# Ranking minibinder variants against YhfU

The target is the uncharacterized protein YhfU from Escherichia coli O6:H1.

Target sequence: MKKIGVAGLQREQIKKTIEATAPGCFEVFIHNDMEAAMKVKSGQLDYYIGACNTGAGAALSIAIAVIGYNKSCTIAKPGIKAKDEHIAKMIAEGKVAFGLSVEHVEHAIPMLINHLK

Starting binder: QSMKEFLQNPKLLKDFLKLIRELANSLKKAYDEGKLEENGPDATPEDLKEHLRVAGQFGKEMVKQRISEKDINEFLKSMSIIRDVLEKLENQ

A model of the two together, with the target as the first chain:
């Protein structure tokens, strides 16, 4: 069972959305951004999801610094919804850290989770 | 305090310096090739400013924890590359 660390804004809602989208598929842990990123780096978590106001805010920047730029991406920005093909491409490229704008949590998280399960 | 624990771990510090160097080189390469924003986080001037702000927090903690001058200088070299990319983007 894959393990997801959730940090940043609306992290409880993101957890609920993951569990509703893919019941029984993931263990979901609420952490601060540094803790979640360190656990992905060490292999204790498989994925990092961080929401903020801009999709590329402090949560994603910490993931980049700890996990790596080449393993991180933004899936949704203010006014720009996530795109299914983009998420598929990012996952195919080995991305494991996903930033998003909080305004897109209800749309983007199910889309991301359906690709990760 | 997680940042202190991270930077005081020699293996994690070594990996961090390598990752920051790889980030800087990857961003510079992507900028030079016109491929910025294709395969990672958006690299707009706003994105790079936030990345530099967060990196600055790591730099302050490295000084506070008395990380070696060699390692701090390696970090700062990587930061200067990222800052150079930001300046070029803002001057376009």
């Amino acid at each position: 069972m894959k393990k997801i660390g959730v940090a940043g804004l609306q992290r409880e809602q993101i957890k609920k959305t993951i569990e509703a989208t893919a019941p029984g598929c993931f263990e979901v842990f609420i952490h601060n951004d540094m803790e979640a990123a360190m656990k992905v780096k060490s292999g204790q978590l498989d994925y990092y999801i961080g929401a903020c106001n801009t999709g590329a805010g402090a949560a994603l920047s910490i993931a980049i610094a700890v996990i790596g730029y080449n393993k991180s991406c933004t899936i949704a920005k203010p006014g720009i919804k996530a795109k299914d093909e983009h998420i598929a491409k990012m996952i195919a490229e080995g991305k494991v850290a996903f930033g998003l704008s909080v305004e897109h949590v209800e749309h983007a998280i199910p889309m991301l989770i359906n690709h990760l399960k | 305090q997680s940042m202190k624990e991270f930077l005081q771990n020699p293996k994690l510090l070594k990996d961090f310096l390598k990752l920051i160097r790889e980030l800087a080189n990857s961003l510079k390469k992507a900028y030079d090739e016109g491929k910025l924003e294709e395969n990672g986080p958006d690299a707009t001037p706003e994105d790079l400013k936030e990345h530099l702000r967060v990196a600055g927090q790591f730099g302050k903690e490295m000084v506070k924890q008395r990380i070696s001058e060699k390692d701090i200088n390696e970090f700062l070299k990587s930061m200067s590359i990222i800052r150079d990319v930001l300046e070029k983007l803002e001057n376009q």

All structures and outcomes here are computed predictions, not measurements.

## Variant 1

How does the starting binder fare with L12→M in helix 2 and D47→F in helix 3?

Prediction: It ranks about the same, and neither change is kept. Originally L12 grazes target M38, and D47 grazes target A56 and K77. The variant cannot be placed reliably, so its contacts are unknown.

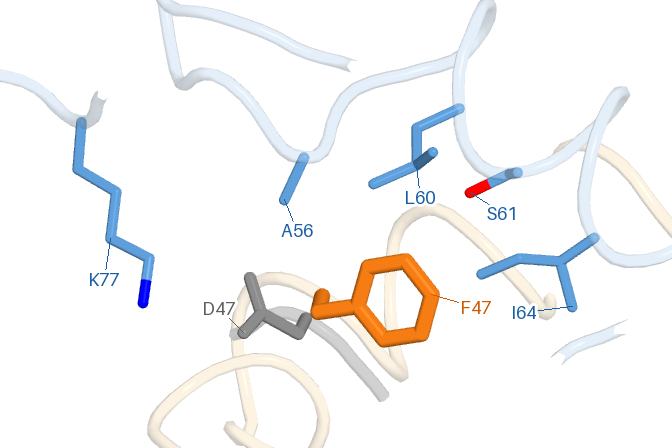
D47→F, old side chain gray and new orange, with target A56, L60 and K77 in blue. The close-ups each come from a single predicted structure, whose polar contacts are dashed; only those that persist from model to model count as bonds in the text.

## Variant 2

What follows from S2→F, L19→V and F58→Y, one in each binder helix?

Prediction: The variant scores below the start and is dropped. Beforehand, S2 meets target M34, L19 target G68, and F58 target M34 and A65. The new pose is too uncertain to explain the decline.

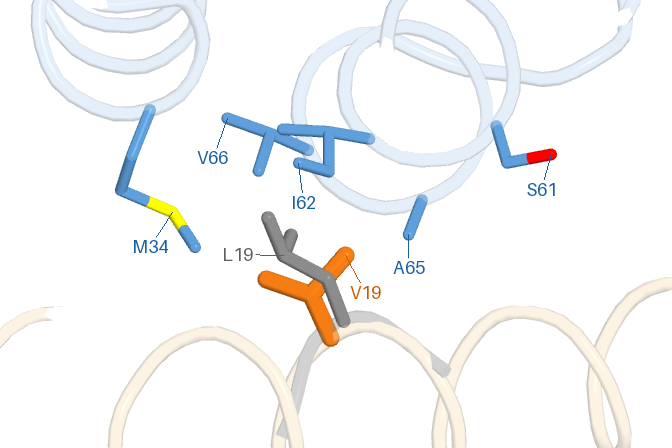
L19→V, with the old binder overlaid on the new pose, near target M34, A65 and V66.

## Variant 3

What do D42→P in the binder's loop and A55→F in helix 3 do?

Prediction: They greatly improve predicted binding, and both are carried forward. Neither original residue holds a steady contact. Now P42 rests against target A56, L60 and T74, and F55 against target S61 and A65. Both plausibly bury more nonpolar surface, though their contributions cannot be separated.

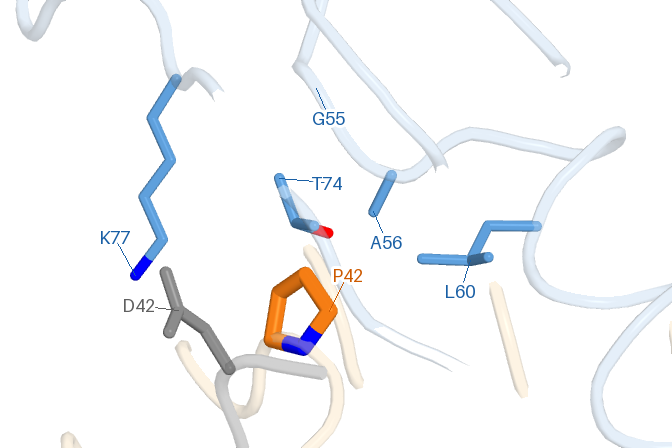
D42→P with target A56, L60 and T74.

## Variant 4

How does the binder respond to Q8→K in helix 1 and the loop changes P41→I and I67→S?

Prediction: Predicted binding is essentially unchanged, and none is kept. Isoleucine 41 meets target I64, Y69 and S72 just as proline does. Binder positions 8 and 67 have no lasting contacts either way.

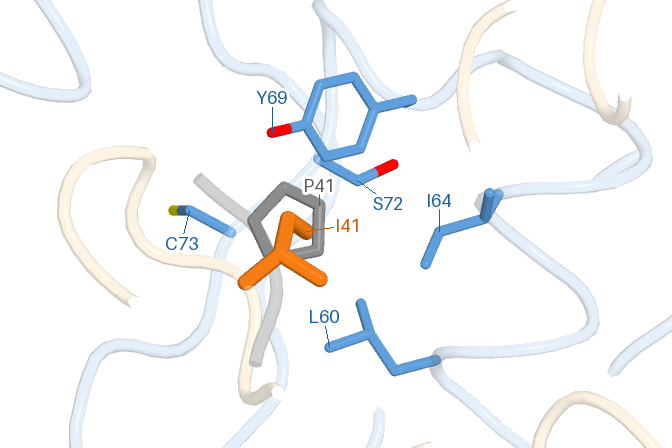
P41→I with target I64, Y69 and S72.

## Variant 5

What happens when binder helix 2 takes L12→N, L19→N and S26→I?

Prediction: The variant ranks far higher and becomes the best design so far. Where L19 lies against target G68, N19 also reaches target A65 and hydrogen-bonds to the backbone of I64 and A65. Its amide may satisfy exposed backbone groups near the end of that target helix, although no variant isolates it. Binder N12 eases away from target K41, while I26 retains serine's contact with target Y69.

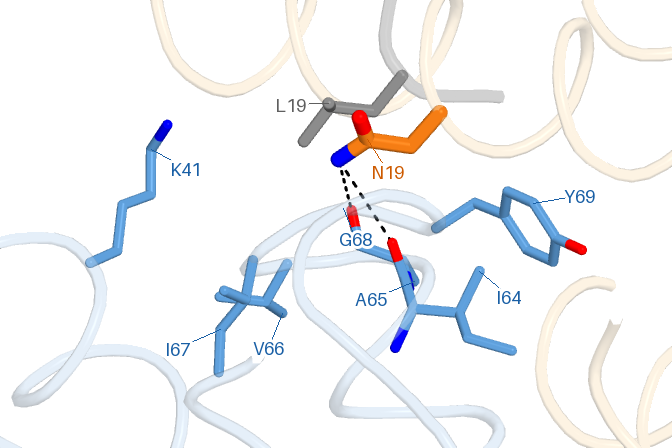
L19→N with target I64, A65 and G68.

## Variant 6

Where do F6→W in helix 1 and N19→M in helix 2 leave the binder?

Prediction: It is less likely to bind, by the model, so F6 and N19 stay. W6 keeps target M34, M38 and V66 but loses K41. M19 touches target I64, A65 and Y69, but its side chain cannot donate asparagine's hydrogen bonds. Either loss could matter.

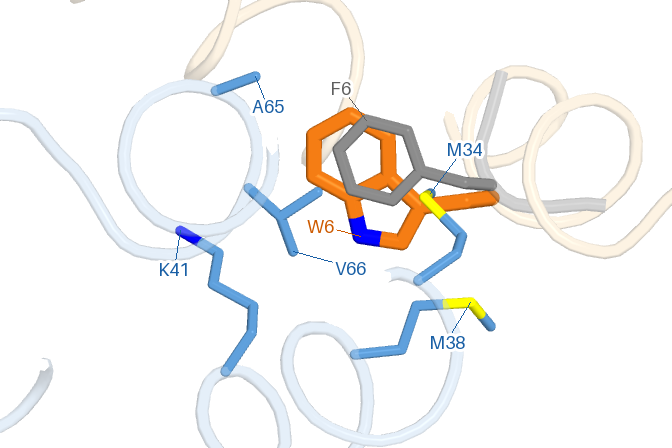
F6→W with target M34, M38, K41 and V66.

## Variant 7

How do S2→M, F16→V and E50→F, in binder helices 1, 2 and 3, affect the ranking?

Prediction: It hardly moves, and none is adopted. M2 trades serine's glancing contacts for packing against target N32 and E35. V16 still meets target A65, and F50 target G57 and A58, suggesting that neither site needs an aromatic ring.

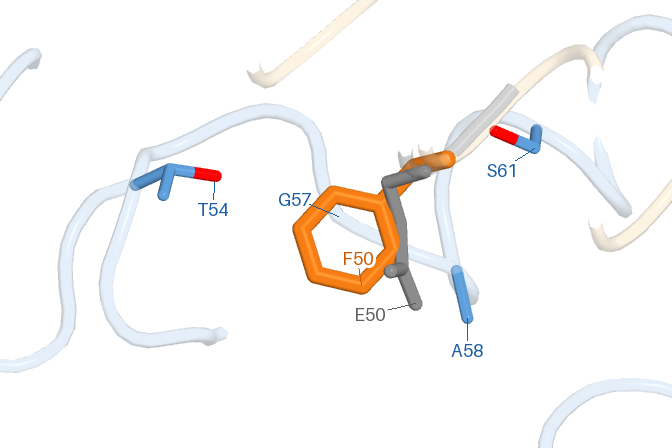
E50→F with target G57 and A58.

## Variant 8

What comes of L23→F and D32→E in binder helix 2, with D47→A in helix 3?

Prediction: The variant scores level with the best design so far, which stands. F23 covers target I64 and Y69 as leucine does, and binder position 32 stays out of contact. A47 gives up a hydrogen bond to the backbone of target A56, which therefore seems dispensable.

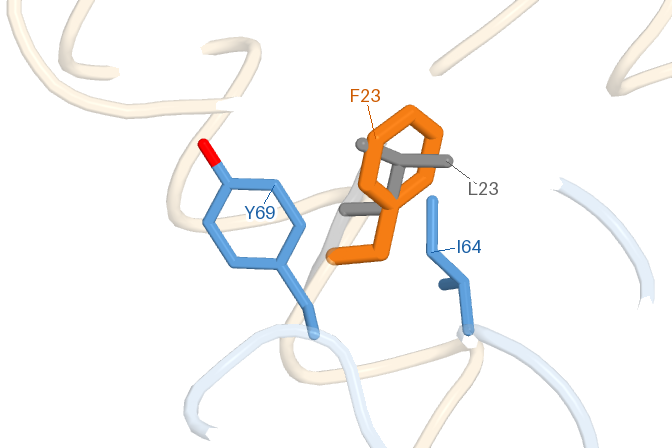
L23→F with target I64 and Y69.

## Variant 9

What is the effect of E5→D in binder helix 1, with R53→L and F58→Y in helix 3?

Prediction: They are predicted to impair binding severely and are discarded. Binder F58 nestles among target M34, I62, A65 and V66, whereas Y58 keeps only M34. A hydroxyl is probably costly to bury in this nonpolar patch. The other changes remove faint contacts with target M38 and A58 and may share the blame.

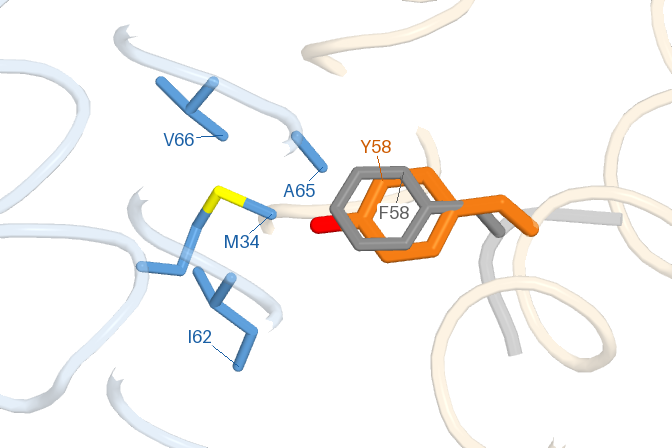
F58→Y with target M34, I62, A65 and V66.

## Variant 10

How does the binder fare with N39→L, G40→D and P41→V in its loop?

Prediction: It ranks higher, and all three are carried forward. Unlike G40, D40 engages the target steadily: its backbone hydrogen-bonds to Y69 and T74, and it touches C73 and M90 and forms a salt bridge with K95, despite the nearby negative E93. Binder V41 extends proline's contact with target Y69 to L60, I64, S72 and C73, while L39 only brushes Y69. Polar pairing and nonpolar packing may both contribute.

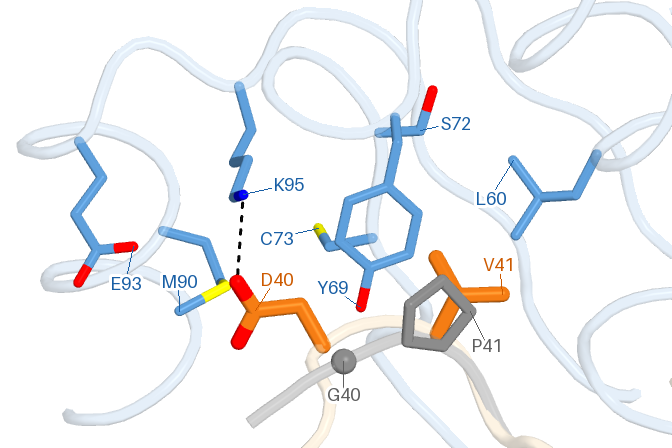
P41→V and G40→D with target L60, Y69, C73 and K95.

## Variant 11

What if the binder takes D40→G in the loop, plus D47→E and F58→L in helix 3?

Prediction: Predicted binding is reduced, and the changes are dropped. G40 keeps the backbone hydrogen bonds but loses its packing and the salt bridge to target K95. The smaller L58 holds target M34 but not A65 or V66. E47 swaps contact with target A56 for hydrogen bonds to T54, G55 and G57, apparently too little to compensate.

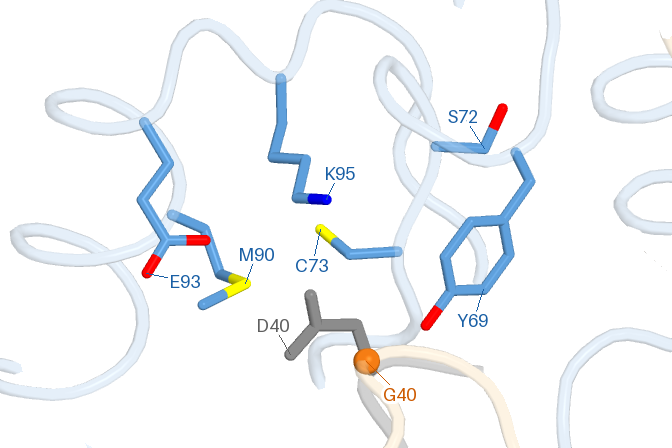
D40→G with target C73, M90 and K95.

## Variant 12

How do N12→E and D15→E in binder helix 2 compare with the best design so far?

Prediction: They score about the same and are not kept. E15 preserves the salt bridge to target K41, and E12 adds another where asparagine only grazes it. Competition from water may limit the extra pair's value.

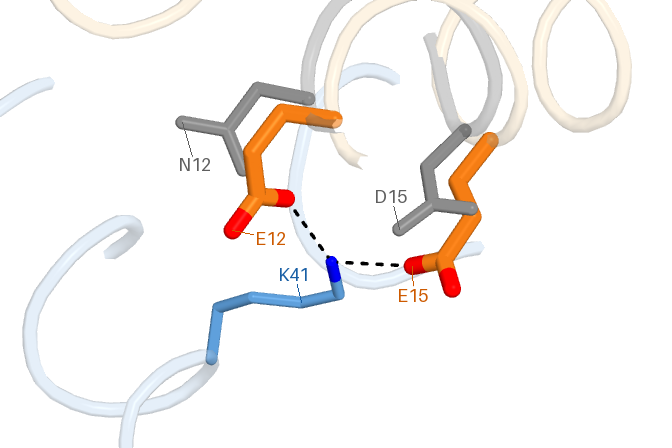
D15→E and N12→E with target K41.

## Variant 13

What results from L23→V in binder helix 2, with H51→T and V54→T in helix 3?

Prediction: Modelled binding is about unchanged, so the design stays as it is. V23 keeps target Y69 but loses I64. T51, like histidine, hydrogen-bonds to target S61. Binder T54, similar in shape to valine, keeps target S61 and I62 but loses A58. The surviving contacts seem sufficient.

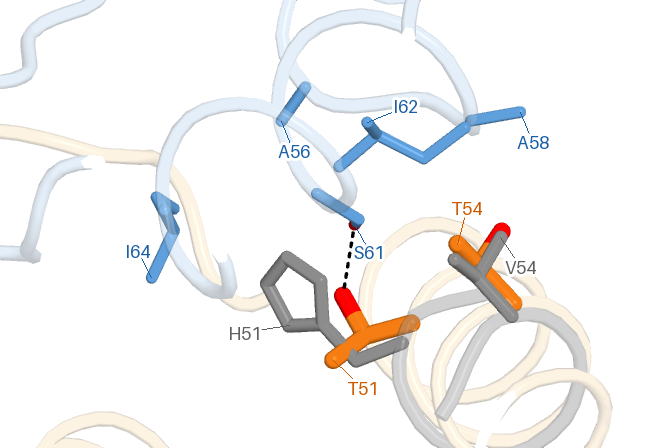
V54→T and H51→T with target A58, S61 and I62.

## Variant 14

Where does a binder with D15→L and N19→H in helix 2 and E50→F in helix 3 rank?

Prediction: It roughly ties the best design so far, without replacing it. H19 preserves the hydrogen bonds to the target backbone at I64 and A65, suggesting that another donor can serve. L15 forfeits the salt bridge to target K41, and F50 retains target G57 and A58.

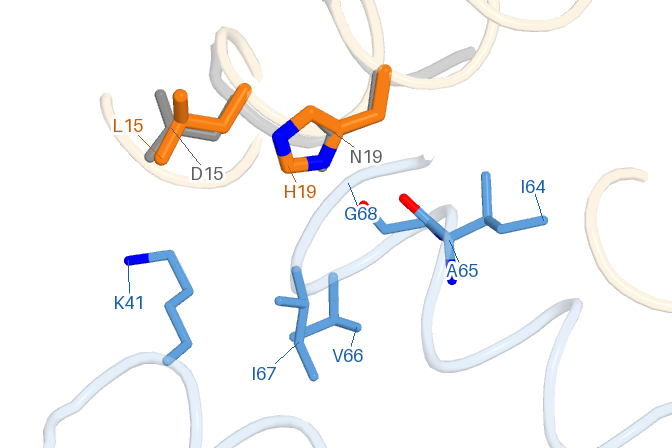
N19→H and D15→L with target K41, I64 and A65.

## Variant 15

What do I20→L in helix 2, V41→I in the loop and Q65→S in helix 3 do for the binder?

Prediction: They leave predicted binding much the same and are not adopted. L20 still meets target A65. I41 retains target L60, I64 and Y69 but releases S72 and C73. Binder position 65 has no stable contact in either form.

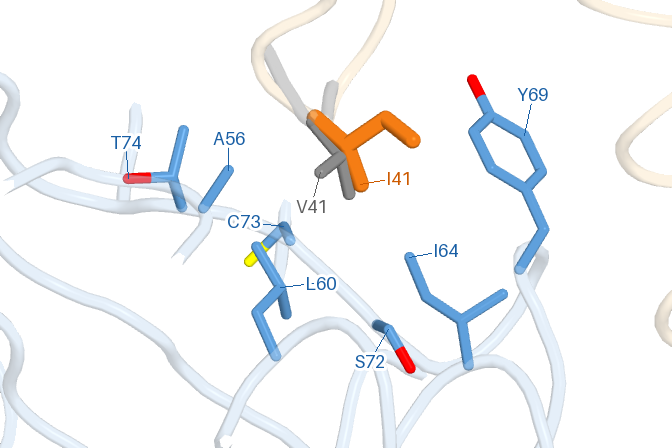
V41→I with target L60, I64, Y69, S72 and C73.

## The best design and what YhfU favors

Variant 10 is the best overall and ranks far above the start. It carries L12→N, L19→N, S26→I, N39→L, G40→D, P41→V, D42→P and A55→F.

Final binder: QSMKEFLQNPKNLKDFLKNIRELANILKKAYDEGKLEELDVPATPEDLKEHLRVFGQFGKEMVKQRISEKDINEFLKSMSIIRDVLEKLENQ

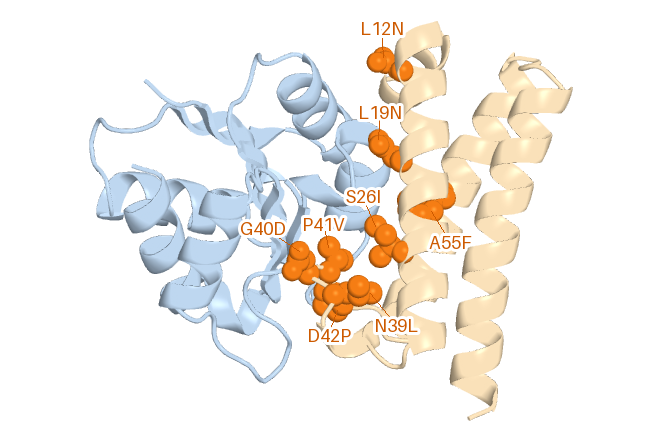
The final complex, target pale blue and binder pale orange, with side chains that differ from the start as orange spheres.

Because changes come in groups, individual preferences are inferred. The predictions favor phenylalanines at binder positions 6, 55 and 58, covering target M34, M38, S61, A65 and V66. At binder position 19 they favor a hydrogen-bond donor, asparagine or histidine, facing the target backbone at I64 and A65. In the binder's loop they favor aspartate at 40 near target K95, valine or isoleucine at 41 against target L60, I64 and Y69, and proline at 42 beside target T74.

Binder positions 15, 23 and 50 appear tolerant. The choices to avoid are those found in lower-ranking variants, chiefly tyrosine or leucine at 58, a nonpolar side chain at 19, tryptophan at 6 and a return to glycine at 40.